# Minibinder swaps against the SRCR domain of human enteropeptidase

Target sequence: VRFFNGTTNNNGLVRFRIQSIWHTACAENWTTQISNDVCQLLGLGSGNSSKPIFPTDGGPFVKLNTAPDGHLILTPSQQCLQDSLIRLQCNHKS

Starting minibinder: STFRISRAFLKKQRQFLKQAKAAAGGKKIKLPPPPEFIILDDEADPGEIDHYLAVIDKLLKKLDKQ

Co-folded model of the target and the binder:
Amino acid sequence: VRFFNGTTNNNGLVRFRIQSIWHTACAENWTTQISNDVCQLLGLGSGNSSKPIFPTDGGPFVKLNTAPDGHLILTPSQQCLQDSLIRLQCNHKS
Amino acid sequence: STFRISRAFLKKQRQFLKQAKAAAGGKKIKLPPPPEFIILDDEADPGEIDHYLAVIDKLLKKLDKQ
């Protein structure tokens, strides 16, 4: 997991490497809990803020959800709802 | 298919990174393909590997307290 197109190392588009291919996270159904989980996975504390953005480039993409037991779930996808990606900022810098 | 960031996934990532670091002998390495997915780039220096090992250990301790 990494940031892409951020101004510092604690913000940007969220990408996951799945089966050797980087997938960009969709904005759909994004919650504060998902922001916190992603930031903790990055080692950057809790989520500070998040915002949908509309890029021109296609990816492959990944949809994020929370399992019933509270764990983060990744679902690869060919597109995002409304072509919206997420821009995330975490509270800490590395 | 779907992928869950679980205790089992984190243990697999930890084992993979420990093995890759041991094989590198203190140099930057190209990481071999993981069985499912990896949380870092396909090249890493020992400092990046140690950082993610620390993150994984913290997450596993948090999961053990649930």

All structures and binding effects described here came from computational prediction, and none was measured in a laboratory.

## The N-terminal loop and helix 3

The first candidate was S6T. Predicted verdict: neutral, so the starting design stayed. Binder Ser6, in the N-terminal loop, had no steady target contact, and threonine, with its extra methyl group, only grazed target His71.

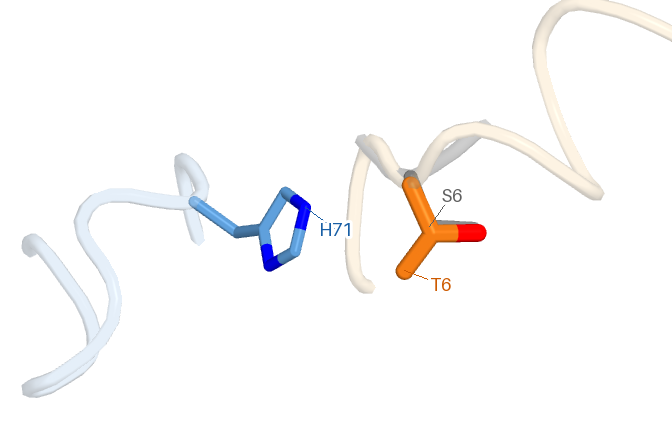
S6T beside target His71, with the old side chain gray, the new one orange and target residues blue. Here and below, any dashes link polar atoms that lie close in one sampled model; the discussion ignores those that don't recur across predictions.

For S6T+V55I+L59M, the predicted binding outlook was positive, making this the best design so far. Binder Thr6 now rested against target His71. In binder helix 3, Ile55 kept valine's contacts with target Leu41 and Gly43, while Met59 reached target Gln40 as well as Leu41. The larger isoleucine and flexible methionine may have covered this patch better. S6T alone had been neutral, which suggested that the helix swaps mattered, though neither was isolated.

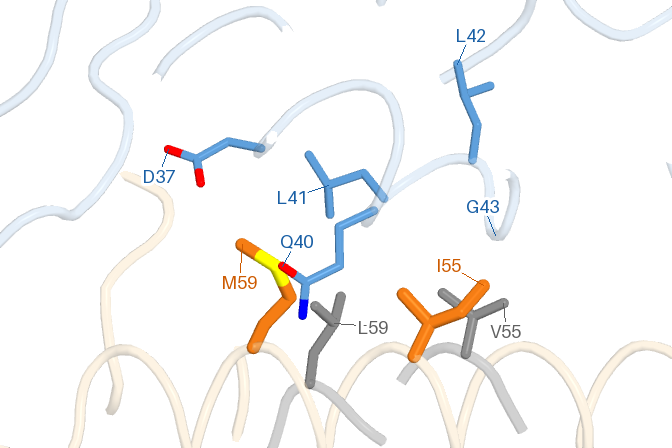
V55I and L59M with target Asp37, Gln40, Leu41, Leu42 and Gly43.

## Helix 2 and the binder's loops

In the P34Q+D41Q+D42W variant, the binder's predicted hold was far weaker, and the swaps were dropped. Binder Pro34 had lain against target Arg17, Gln19 and Ser20, while binder Asp41 and Asp42 had formed salt bridges with target Arg2 and Arg17, respectively. The new binder could not be placed reliably. Losing both negative charges or the rigid proline was a plausible cause.

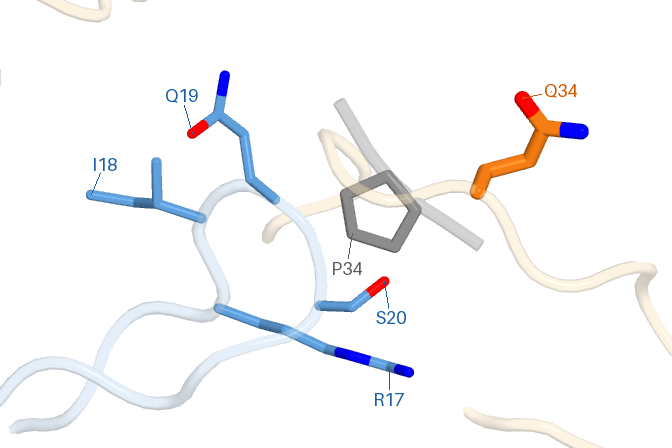
P34Q with target Arg17, Ile18, Gln19 and Ser20.

Next came F37Y. Predicted verdict: neutral, and phenylalanine stayed. At this position in binder helix 2, either ring only brushed target Arg17, so the added hydroxyl apparently found no useful partner.

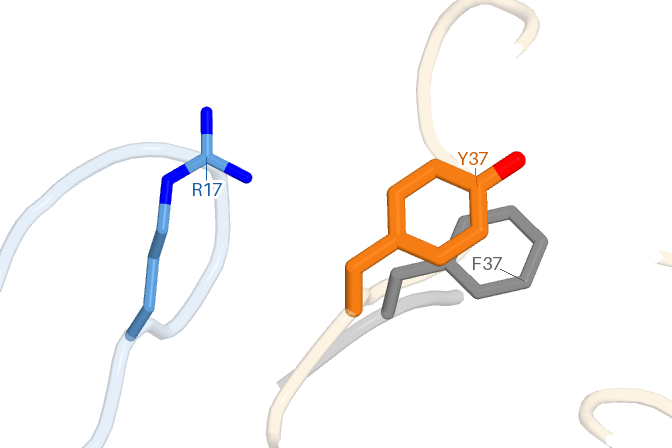
F37Y beside target Arg17.

The computed binding outlook for I5L+P34E+F37L was neutral, and none was kept. Binder Leu5 preserved isoleucine's backbone hydrogen bond and packing with target Leu72 and also touched target Leu74. Binder Glu34 lost proline's contacts, and Leu37 remained as marginal to target Arg17 as phenylalanine had been. Binder Pro34 therefore seemed dispensable, as did the bridge from binder Asp41 to target Arg2, which also disappeared.

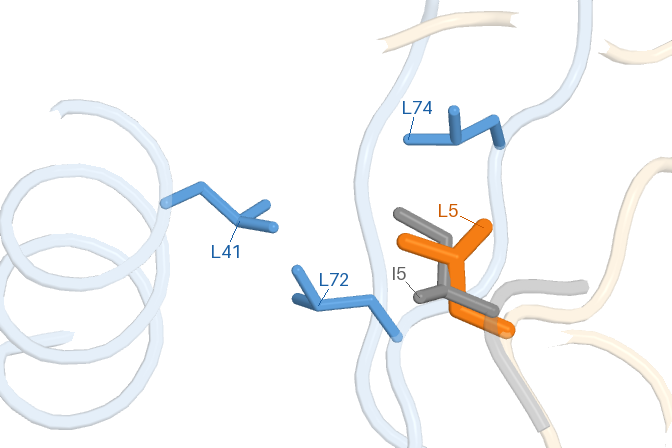
I5L with target Leu41, Leu72 and Leu74.

With D41E+D42Q+Y52I, the modelled hold was far weaker, and the candidate was discarded. The two binder aspartates had paired with target Arg2 and Arg17, whereas binder Tyr52, in helix 3, had made no lasting contact. No dependable complex emerged. Since glutamate preserved the charge at binder position 41, suspicion fell on the lost charge at 42, although the other swaps could have contributed.

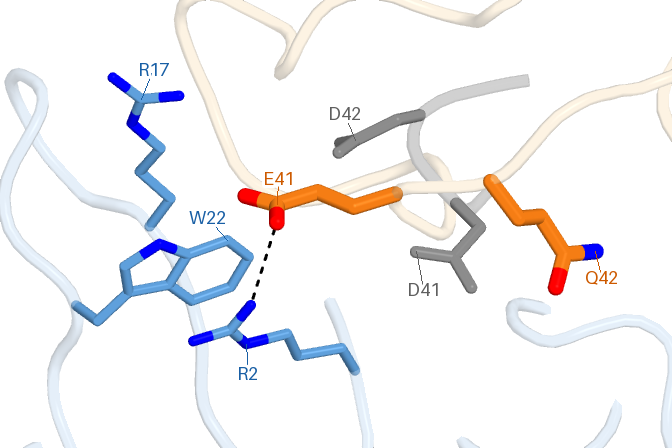
D41E and D42Q with target Arg2, Arg17 and Trp22, the old binder overlaid on the new pose.

T6S+I38Q+M59H followed. Predicted verdict: a large loss, so nothing was carried forward. Binder Thr6 had touched target His71, binder Ile38 had shared a backbone hydrogen bond with target Val1, and binder Met59 had covered target Gln40 and Leu41. The new placement was too uncertain to read. Polar histidine may have suited the target leucine poorly, but its effect was not separated from the others.

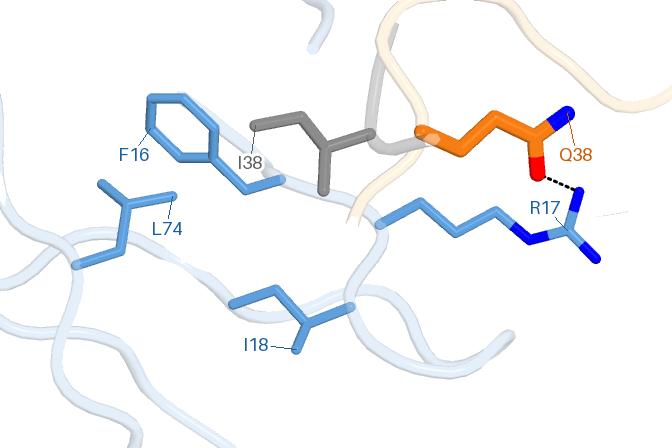
I38Q with target Phe16, Arg17, Ile18 and Leu74.

For D41W, the predicted binding outlook was slightly positive, and the swap joined the best design so far. This binder loop position traded its salt bridge with target Arg2 for a hydrogen bond to the backbone of target Leu41, something tryptophan's ring NH can donate. Nearby backbone bonds shifted too: binder Phe37 and Ile39 paired with target Gln19 and Arg17, while binder Ile38 released target Val1. The small gain may have reflected this rearrangement.

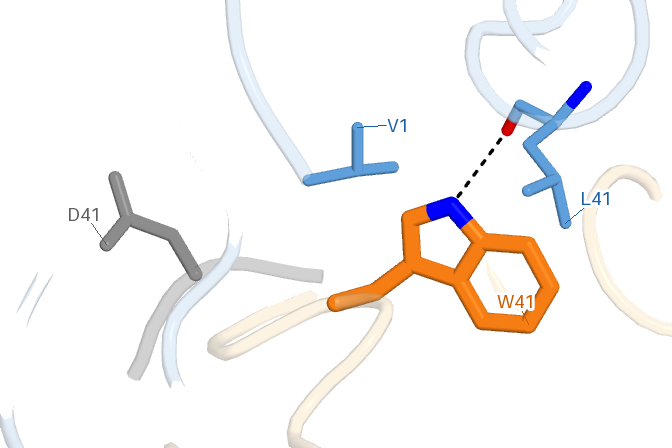
D41W with target Val1 and Leu41, the old binder overlaid on the new pose.

## Along the target strand from His71 to Pro76

In the I5Y+F37I+I38M variant, the predicted hold was far weaker, and the swaps were rejected. Binder Ile5 had bonded to the backbone of target Leu72 and nestled against target Leu72 and Leu74. Binder Phe37 had paired with target Gln19 through the backbone, and binder Ile38 had touched target Leu74. Without a trustworthy new pose, the cause stayed open. Tyrosine may have been too bulky beside the leucines, or the other swaps may have disturbed helix 2.

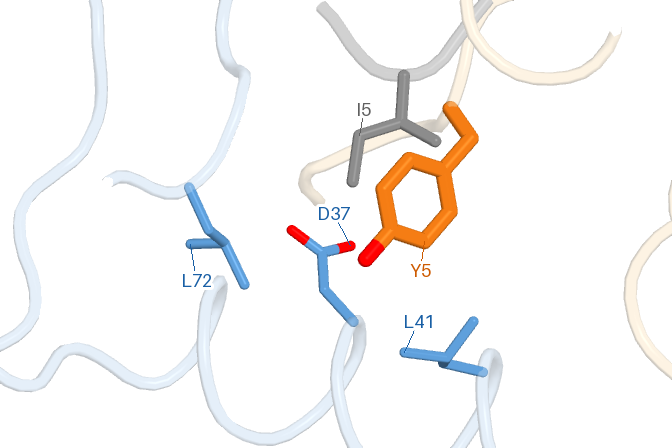
I5Y with target Asp37, Leu41 and Leu72, the old binder overlaid on the new pose.

The next candidate was S1Q+F3Y+I38Q. Predicted verdict: a gain, and all three entered the best design so far. Binder Tyr3 kept phenylalanine's packing against target Ile18 and Pro76 and its backbone bond with target Leu74, and it hydrogen-bonded to target Gln19, which phenylalanine had merely touched. Binder Gln1, like serine, only skimmed the target. Binder Gln38 gave up packing against target Leu74, and binder Trp41 lost its hydrogen bond. Tyrosine's hydroxyl offered a plausible explanation for the gain, but F3Y was never tried alone.

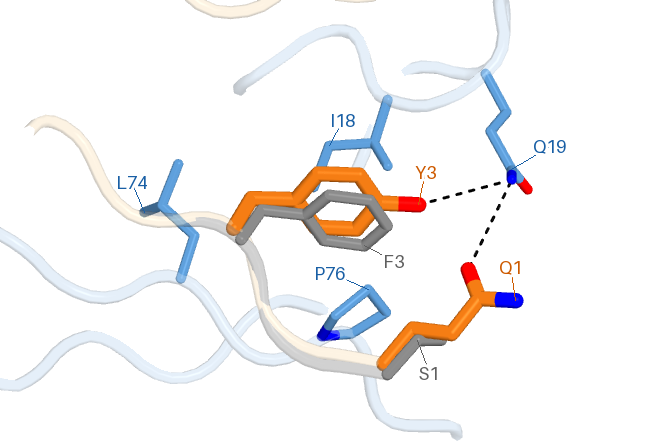
F3Y and S1Q with target Ile18, Gln19, Leu74 and Pro76.

The computed binding outlook for R4V+F16N+I29V was strongly negative, and it was set aside. Binder Val4 still lay against target His71 and Ile73 but lacked arginine's hydrogen bond to that histidine. Binder positions 16, in helix 1, and 29, in a loop, had no stable target contact before or after. The lost bond may have mattered, or polar Asn16 may have undermined the binder's own fold, which interface contacts would not reveal.

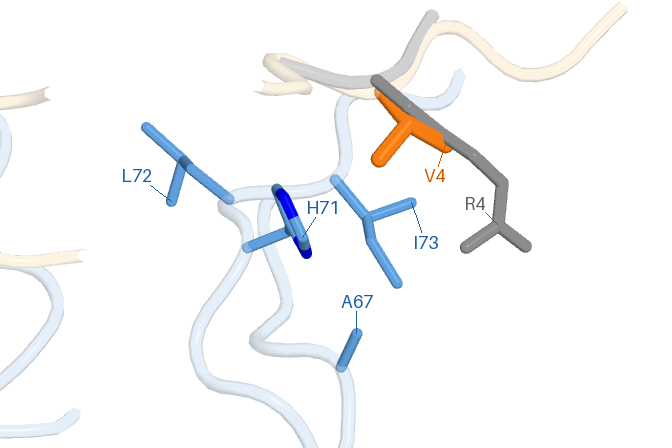
R4V with target Ala67, His71, Leu72 and Ile73.

## Around target Leu41, Leu72 and Leu74

With T2V+I5L+K58A, the modelled hold was about the same, and the swaps were not adopted. Binder Val2 loosened threonine's contact with target Thr75. Binder Leu5 kept its backbone bond and packing with target Leu72 but lost target Leu74. In binder helix 3, Ala58 hardly met target Gln40, like lysine before it.

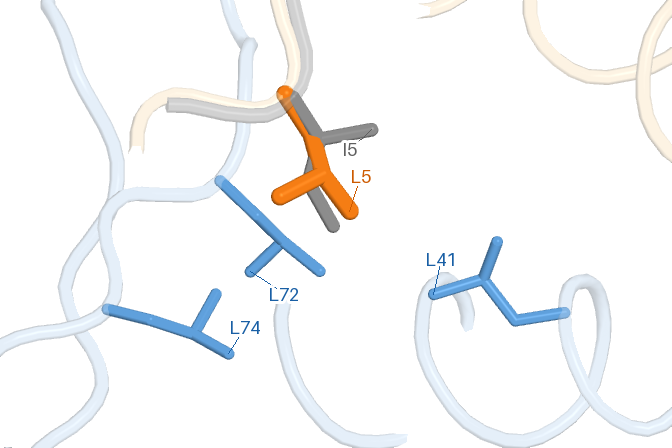
I5L among target Leu41, Leu72 and Leu74.

I5L was then tried alone. Predicted verdict: neutral, so isoleucine stayed. Both isomers made the backbone bond with target Leu72 and sat against target Leu72 and Leu74, suggesting that this site accepted either branching pattern.

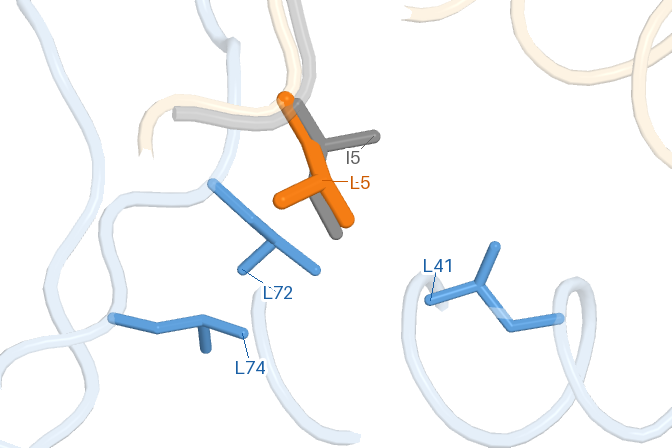
I5L beside target Leu41, Leu72 and Leu74.

For I5L+I55L+K58L, the predicted binding outlook was negative, and the best design so far stood. Binder Leu5 preserved isoleucine's contacts, and Leu58 settled against target Gln40, which lysine had only grazed. Binder Leu55 retained target Gly43 but lost target Leu41. Since I5L alone had been neutral, that missing hydrophobic contact was a reasonable suspect, though K58L could not be excluded.

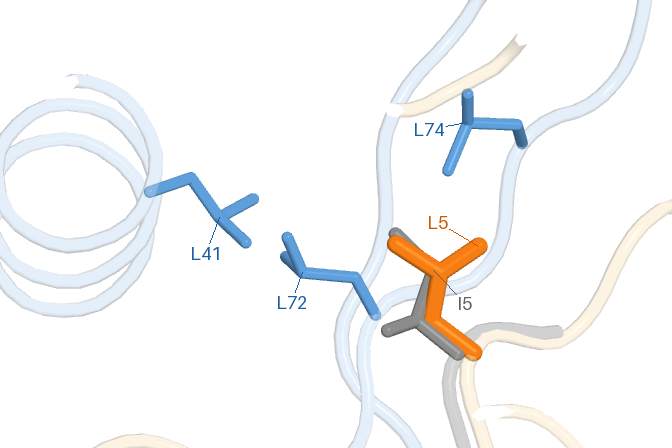
I5L near target Leu41, Leu72 and Leu74.

## The whole interface

The overall best design carried S1Q+F3Y+S6T+I38Q+D41W+V55I+L59M. It was predicted to bind far better than the start, with moderate confidence in its interface.

Final sequence: QTYRITRAFLKKQRQFLKQAKAAAGGKKIKLPPPPEFQILWDEADPGEIDHYLAIIDKMLKKLDKQ

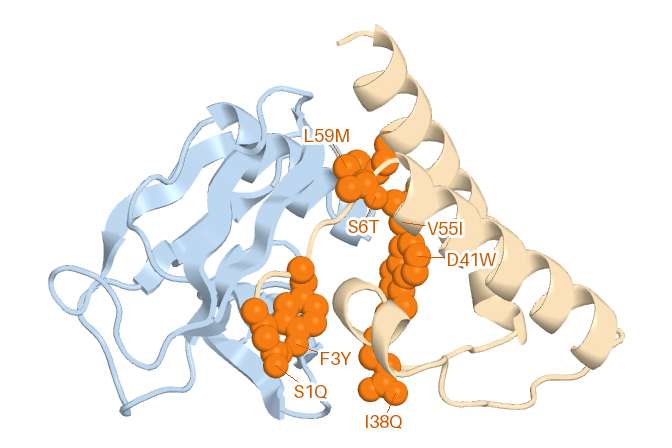
The final complex, with the target pale blue, the binder pale orange and side chains that differ from the start as orange spheres.

The predictions favored a binder loop paired through its backbone with target Leu72 and Leu74. The preferred loop had an aromatic ring with a hydroxyl at position 3 for target Ile18, Pro76 and Gln19, arginine at 4 for target His71, and isoleucine or leucine at 5 for the target leucines. In binder helix 3, they favored hydrophobic Ile55 and Met59 over target Leu41. Between these regions, binder Ile39 and Leu40 supplied backbone bonds to target Val1, and acidic binder Asp42 met the target arginines, bridging to Arg2 in the final model.

Changes to avoid, each seen only in combinations predicted to bind worse, included removing the binder's charge at 42, placing tyrosine at 5, leucine at 55 or histidine at 59, and replacing binder Arg4 or Phe16.